# Mutational analysis of a minibinder against a Bacteroidota methyltransferase

The target was a class I SAM-dependent methyltransferase from Bacteroidota, or possibly one domain of it. The site comprised largely hydrophobic strands bordered by loops bearing aromatic and charged residues. All structures and binding outcomes were computed, and none was measured.

Target sequence: MDFVIIDGNHRFEPTIRYFNKMKPNLHEYSVVVFDDIHWSKEMEQAWAAIKNDDSVTLTIDLFFIGLVFFRKEQKEKQHFIVQFK

Starting 94-residue minibinder: DNLFLKYLKKYKKPTAEKAKEIAEKFIDKIEKGEEISKEEFMEGVAVFLGLAKKNPKNLDPLEAILVIFSKYKKGELTKKDKKKARKLLKKLPN

Predicted complex (target, then binder):
Amino acid sequence: MDFVIIDGNHRFEPTIRYFNKMKPNLHEYSVVVFDDIHWSKEMEQAWAAIKNDDSVTLTIDLFFIGLVFFRKEQKEKQHFIVQFK
Amino acid sequence: DNLFLKYLKKYKKPTAEKAKEIAEKFIDKIEKGEEISKEEFMEGVAVFLGLAKKNPKNLDPLEAILVIFSKYKKGELTKKDKKKARKLLKKLPN
């Protein structure tokens, strides 16, 4: 599974449950895209949990969407926040 | 977020030339202290994701550009960081 887009459901539990269900089908070059990661406190909590997942090695926070990567070539976890005016 | 999905559909099979053009523009704007818009960034990311379908290593230049962006905001950007990104861009397929 190379690329997955997760539409915003705006709730912590469904977001985490879906992420955990798809993880076994992901590989080191898979990309997961989460919508509306700053929609609510629940979504921000879900985003924080995703960033802290042991399999996640790189994230890109574009405010309206979050990109999640699992690359094993990372020497350490990296989380980028891109702010727009 | 319809805009990012629009770019993903537009760039299902992008050229390496397009990716290099966007990436060089990003580096140039960062060096000049110019802003990269949300739209420009989403387009660039979508292009590199499209290339990654052919070869996952095609994401390496995008990661290097993100390092440049992050280091620039911290005042830590070096000439080596930019050189690394440009080297990786040259490895993209024709």
């Amino acid at each position: 599974m190379d690329f997955v887009i997760i539409d915003g459901n705006h709730r912590f539990e469904p977001t985490i449950r879906y992420f955990n269900k798809m993880k076994p089908n992901l590989h080191e070059y898979s990309v997961v895209v989460f919508d509306d990661i700053h929609w609510s406190k629940e979504m921000e909590q879900a985003w924080a949990a995703i960033k802290n997942d042991d399999s996640v090695t790189l994230t890109i926070d574009l405010f309206f969407i979050g990109l999640v990567f699992f690359r094993k070539e990372q020497k350490e976890k990296q989380h980028f926040i891109v702010q727009f005016k | 977020d319809n805009l990012f999905l629009k770019y993903l559909k537009k760039y299902k099979k992008p050229t390496a030339e397009k990716a290099k053009e966007i990436a060089e523009k990003f580096i140039d704007k960062i060096e000049k202290g110019e802003e990269i818009s949300k739209e420009e960034f989403m387009e660039g990311v979508a292009v590199f994701l499209g290339l990654a379908k052919k070869n996952p290593k095609n994401l390496d230049p995008l990661e290097a550009i993100l390092v440049i962006f992050s280091k620039y905001k911290k005042g830590e950007l070096t000439k080596k960081d930019k050189k690394k990104a440009r080297k990786l861009l040259k490895k993209l397929p024709n």

The binder initially engaged the site mainly through helices 1, 3 and 4. Each mutant was made from, and compared with, the best design so far, termed the incumbent. Because mutations came in groups, explanations for individual positions are inferences.

## Mutant 1

K38H with L66Y was predicted to be strongly deleterious. Binder Lys38 had packed against target Phe64 and Phe84, and binder Leu66 against target Ile60 and Phe80. The mutant could not be placed reliably, possibly because the two rings fitted poorly where aliphatic chains had lain.

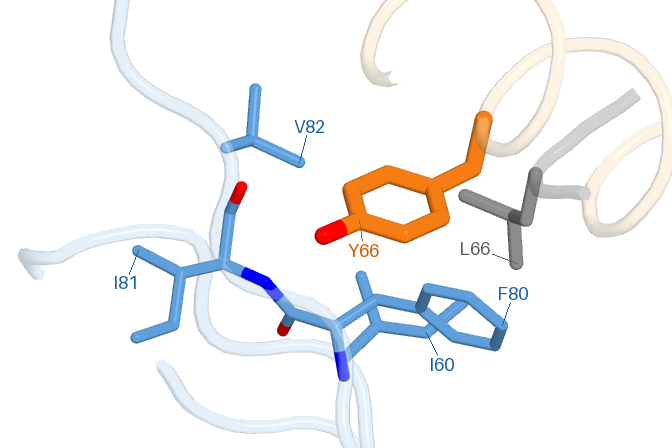
L66Y is shown beside target Ile60 and Phe80, with the old side chain gray, the new one orange and target residues blue. Here and below, any dashes link polar atoms that lie close in one sampled model; the text counts only contacts that most of the models share.

## Mutant 2

With M42L, E63R and F69I, predicted affinity fell. In helix 4, Arg63 traded glutamate's salt bridge to target Arg71 for one to target Glu73, leaving two positive charges close together. The smaller binder Ile69 only grazed target Val82, while position 42 remained without a stable contact.

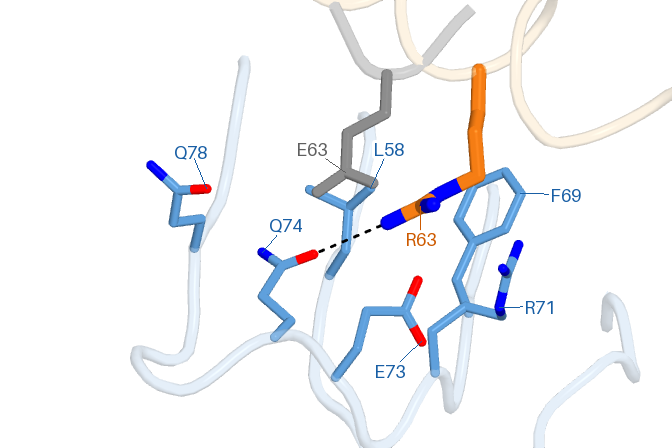
E63R is shown with target Arg71, Glu73 and Gln74.

## Mutant 3

K38N, D60E and F69L came out behind in the prediction, and the pose shifted. Asparagine lost contact with target Phe64, glutamate lost the salt bridge to target Arg71, and leucine withdrew from target Val82. Conserving the charge at binder position 60 was not enough to preserve the bridge here.

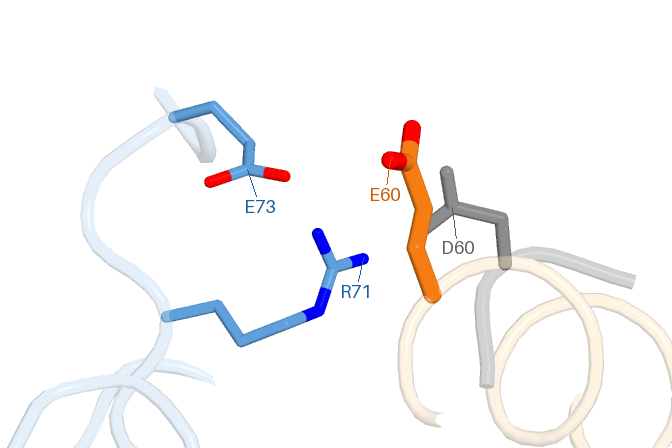
D60E is shown with target Arg71 and Glu73.

## Mutant 4

D1S with K38M was predicted to be beneficial, and this mutant became the incumbent. Serine removed a negative charge near target Asp35. In helix 3, methionine retained the packing against target Phe64 and Phe84 without lysine's charge, which plausibly suited this aromatic patch.

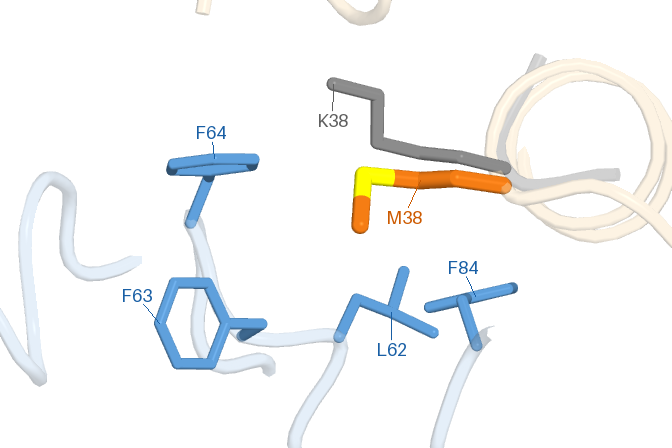
K38M is shown with target Leu62, Phe63, Phe64 and Phe84.

## Mutant 5

The combination M42I, L49I and E63D was inferior by the score. Binder residue 42 lost its packing against target Ile65, and residue 49 switched from target Phe69 to Val31. The shorter Asp63 still paired with target Arg71 but lost the hydrogen bond to Gln74. Two β-branched residues may also have strained helix 3.

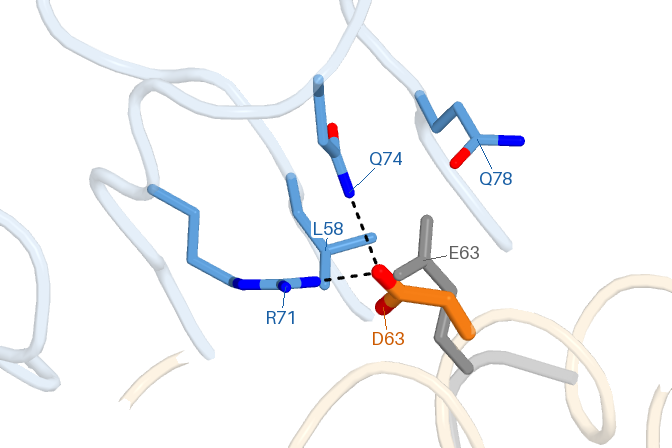
E63D is shown with target Leu58, Arg71 and Gln74.

## Mutant 6

After F4Y, K57A and L66F, predicted affinity fell sharply, and no dependable binding mode emerged. Binder Phe4 had rested on target Val33, Ile65 and Leu67, whereas Lys57 had been peripheral. A hydroxyl on that nonpolar surface or extra bulk at binder position 66 may have been responsible.

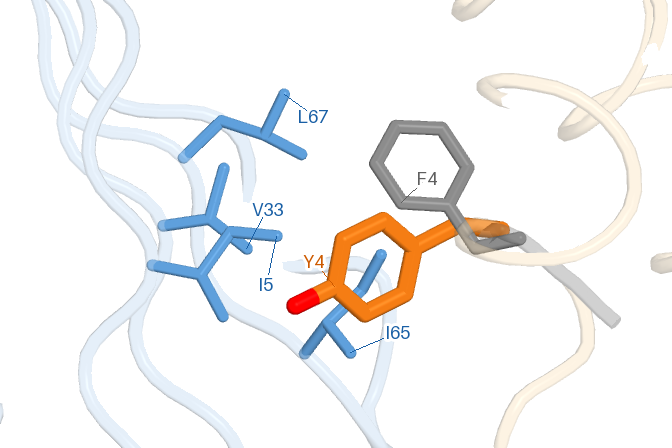
F4Y is overlaid on the earlier pose, with target Ile5, Val33, Ile65 and Leu67.

## Mutant 7

F4P, E63D and L66D came out far behind in the prediction, with the binder's placement uncertain. Proline removed an aromatic side chain and may have distorted helix 1. Asp66 would have brought a charge against the hydrophobic target residues Ile60 and Phe80.

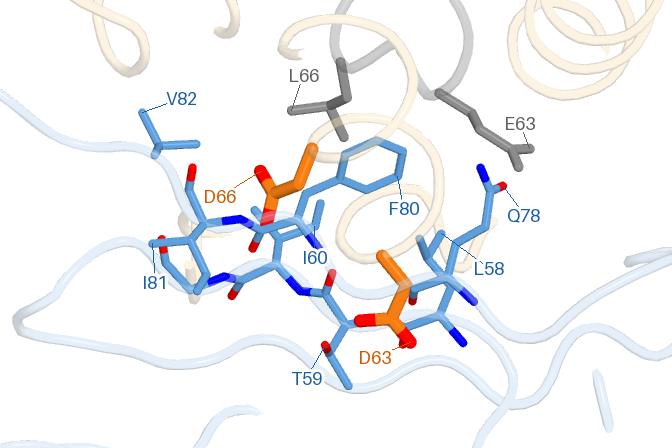
E63D and L66D are overlaid on the earlier pose, with target Leu58, Ile60 and Phe80.

## Mutant 8

The pair P56R and K84R was markedly inferior by the score and yielded no trustworthy complex. Binder Pro56 had packed against target Tyr29, while Lys84, in helix 5, had no persistent partner on the target. These contacts did not explain so large a loss.

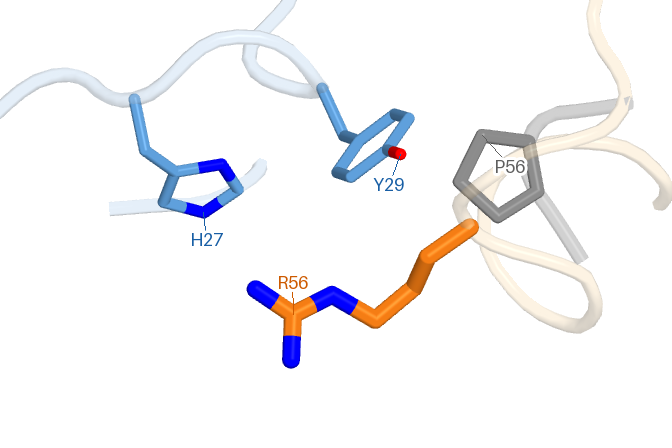
P56R is shown with target His27 and Tyr29.

## Mutant 9

F4Y, F41L and L49M were predicted to be strongly deleterious. Binder Tyr4 only brushed target Phe3, Ile5 and Val33, and Leu41 kept target Phe84 but lost Val82. Although Met49 reached target Phe3 and Val31, looser packing at the two former phenylalanines probably outweighed this.

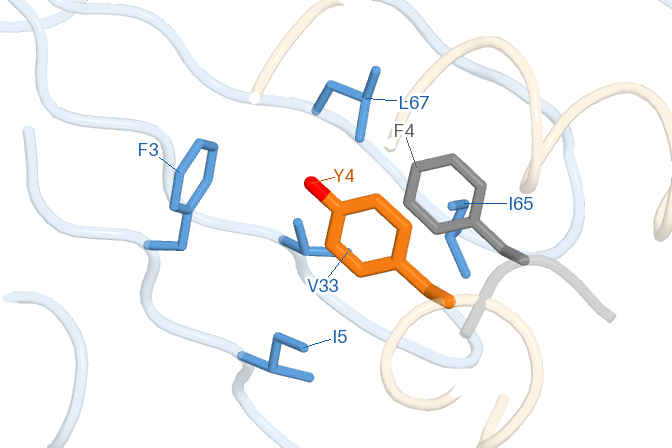
F4Y is shown with target Phe3, Ile5, Val33 and Ile65.

## Mutant 10

With P56I, L59Y and D60E, predicted affinity fell steeply, and new contacts could not be assigned. The original helix 4 residues had engaged target Tyr29, Phe69 and Arg71. Enlarging all three may have crowded this edge of the site.

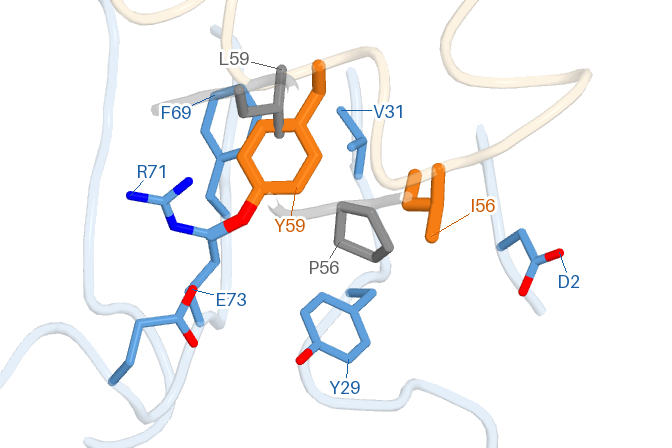
L59Y and P56I are shown with target Tyr29, Val31, Phe69 and Arg71.

## Mutant 11

M38E, L62K and S70A came out far behind in the prediction, and the binder moved. Glu38 lost target Phe64, consistent with a carboxylate being ill suited to the aromatic patch. Binder Lys62 gave up a marginal contact with target Ile60, while Ala70 packed against target Phe80.

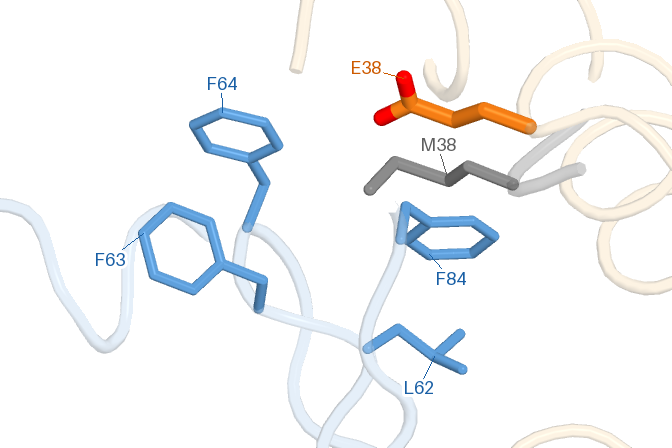
M38E is shown with target Phe64 and Phe84.

## Mutant 12

With S37T, G50L and K74N, predicted affinity rose, giving a new incumbent. Binder Lys74 had lacked a stable partner, but Asn74 hydrogen-bonded to the backbone of target Ile81, probably helping to secure helix 4. Thr37 and Leu50 made only light contact with target Phe84 and Phe3, respectively.

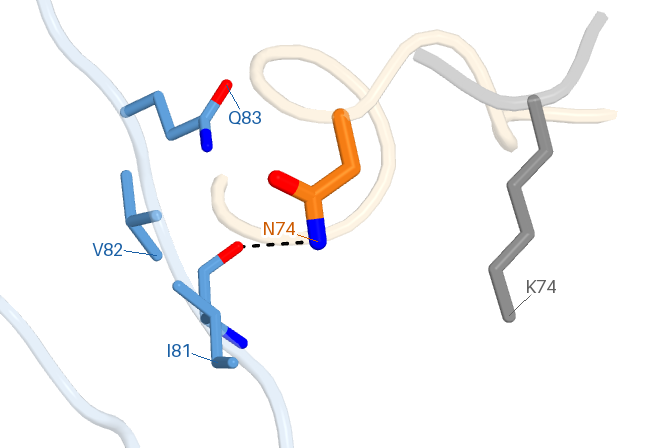
K74N is shown with target Ile81, Val82 and Gln83, the earlier binder overlaid on the mutant's pose.

## Mutant 13

The combination F4W, L50I and A52S was greatly inferior by the score. Tryptophan kept target Val33 and Ile65 but exchanged Phe3 for Ile5. Binder residues 50 and 52 lost their contacts with target Phe3 and Met1, suggesting a looser hold on the target's N-terminus.

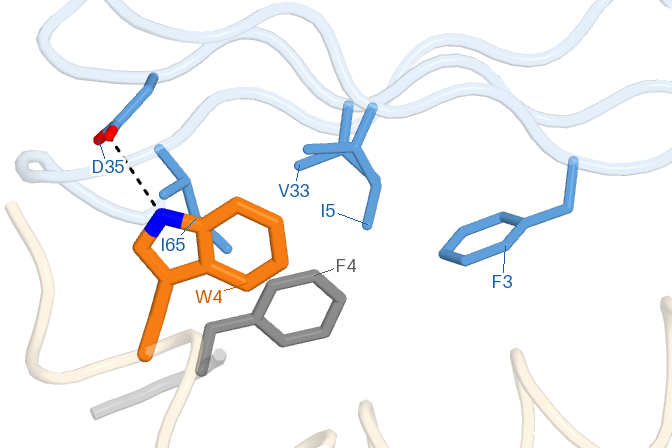
F4W is shown with target Phe3, Ile5, Val33 and Ile65.

## Mutant 14

L49I, A52N and L59Q were predicted to be deleterious. Binder Leu59 had packed against target Tyr29, Val31 and Phe69, whereas the polar glutamine merely grazed Arg71. Ile49 retained its partners and Asn52 hydrogen-bonded to target Arg71, but apparently neither compensated.

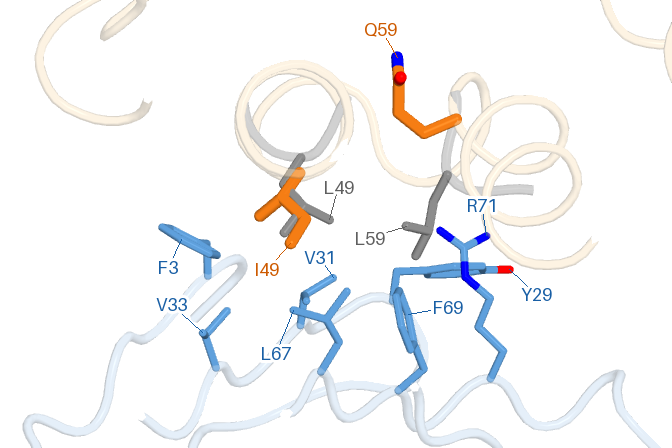
L49I and L59Q are shown with target Phe3, Tyr29, Val31 and Phe69.

## Mutant 15

P56M with N74Y came out far behind in the prediction. Binder Met56 added packing with target Val31 and a backbone hydrogen bond to Arg71, but the pose changed. Tyr74 lost the bond to target Ile81, perhaps being too long to replace asparagine.

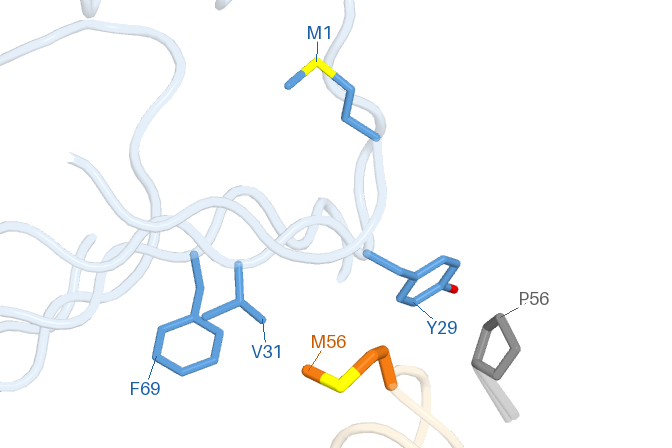
P56M is shown with target Met1, Tyr29 and Val31.

## Mutant 16

After L8I, K53E and E63F, predicted affinity fell. Binder Phe63 packed more widely but could not form the salt bridge to target Arg71. Ile8 loosened from target Phe3 and Glu53 lost target Met1, so the cost may have been shared.

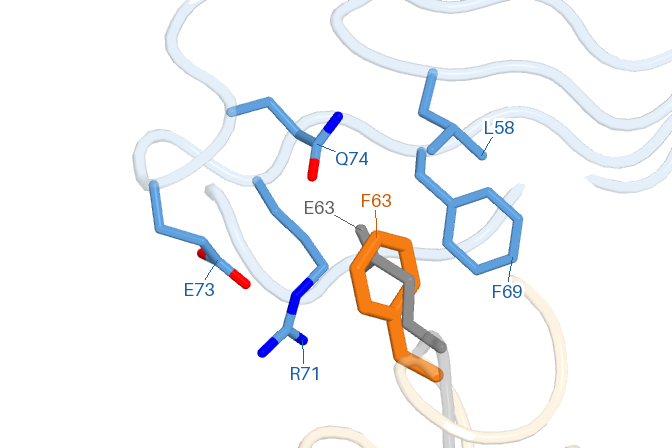
E63F is shown with target Leu58, Phe69, Arg71 and Gln74.

## Mutant 17

The combination Y7F, P56R and K73V was superior by the score and became the incumbent. Binder Arg56 formed a salt bridge with target Asp2 while still packing against Tyr29. Val73 covered target Val82 and Phe84 without lysine's charge, and Phe7 made no lasting target contact. P56R had also appeared in mutant 8, so either its effect depended on context or the accompanying mutations decided the outcomes.

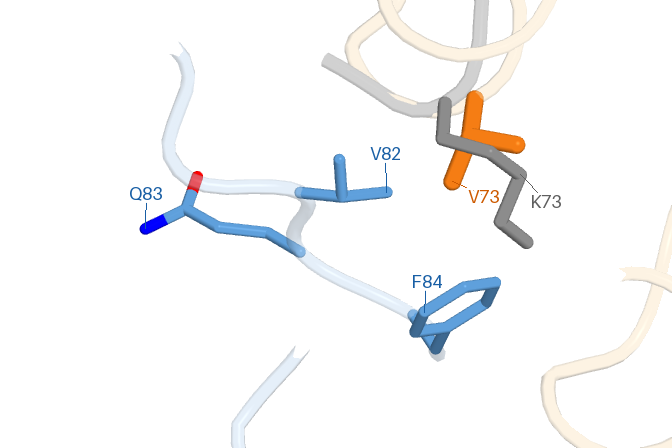
K73V is shown with target Val82, Gln83 and Phe84.

## Mutant 18

E21K, M42F and K82L were predicted to be strongly deleterious. Binder Phe42 kept target Phe64 and Ile65 and added Leu62, while the other two positions remained outside the interface. The contacts did not account for the result.

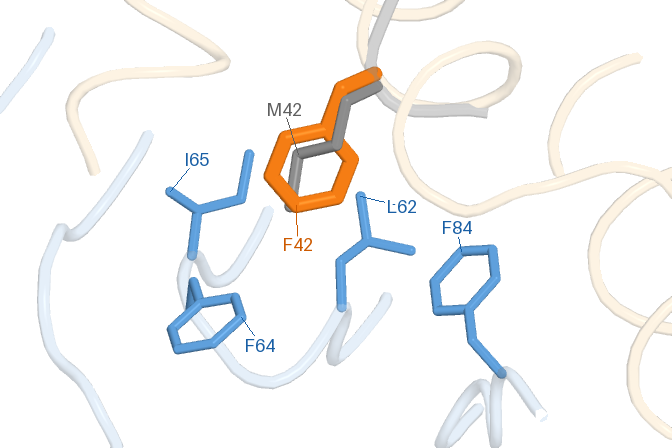
M42F is shown with target Leu62, Phe64 and Ile65.

## Final design and preferences of the target

Mutant 17 was the best design, far ahead of the start in the prediction. It carried D1S, Y7F, S37T, K38M, G50L, P56R, K73V and K74N.

Final sequence: SNLFLKFLKKYKKPTAEKAKEIAEKFIDKIEKGEEITMEEFMEGVAVFLLLAKKNRKNLDPLEAILVIFSKYVNGELTKKDKKKARKLLKKLPN

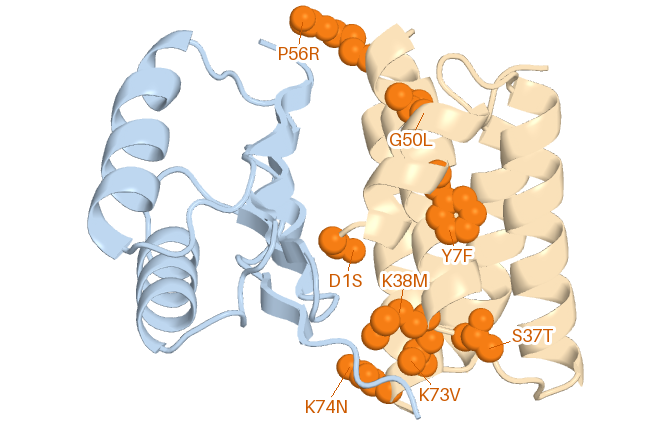
The final complex is shown with the target pale blue, the binder pale orange and side chains differing from the start as orange spheres.

The predictions favored a broad nonpolar binder face. Phe4 and Leu8 covered target Phe3, Ile5, Val33 and Ile65, while Leu49 and Leu59 met target Val31 and Phe69. Binder Met38, Phe41, Met42 and Val73 supplied uncharged packing around target Leu62, Phe64 and Phe84.

At the rim, the favored designs had matched polar groups: neutral Ser1 beside target Asp35, Arg56 opposite target Asp2, acidic residues at 60 and 63 near target Arg71, and Asn74 against the backbone of target Ile81 and Gln83. In the final model, Asp60 held the Arg71 salt bridge, while Glu63 packed against target Leu58 and Phe69.

Although no mutation was tested alone, the predictions disfavored binders that replaced Phe4, Met42, Leu49 or Leu59, placed a ring or an acid at 66, put histidine, asparagine or glutamate at 38, or altered the length or charge of the acids facing target Arg71.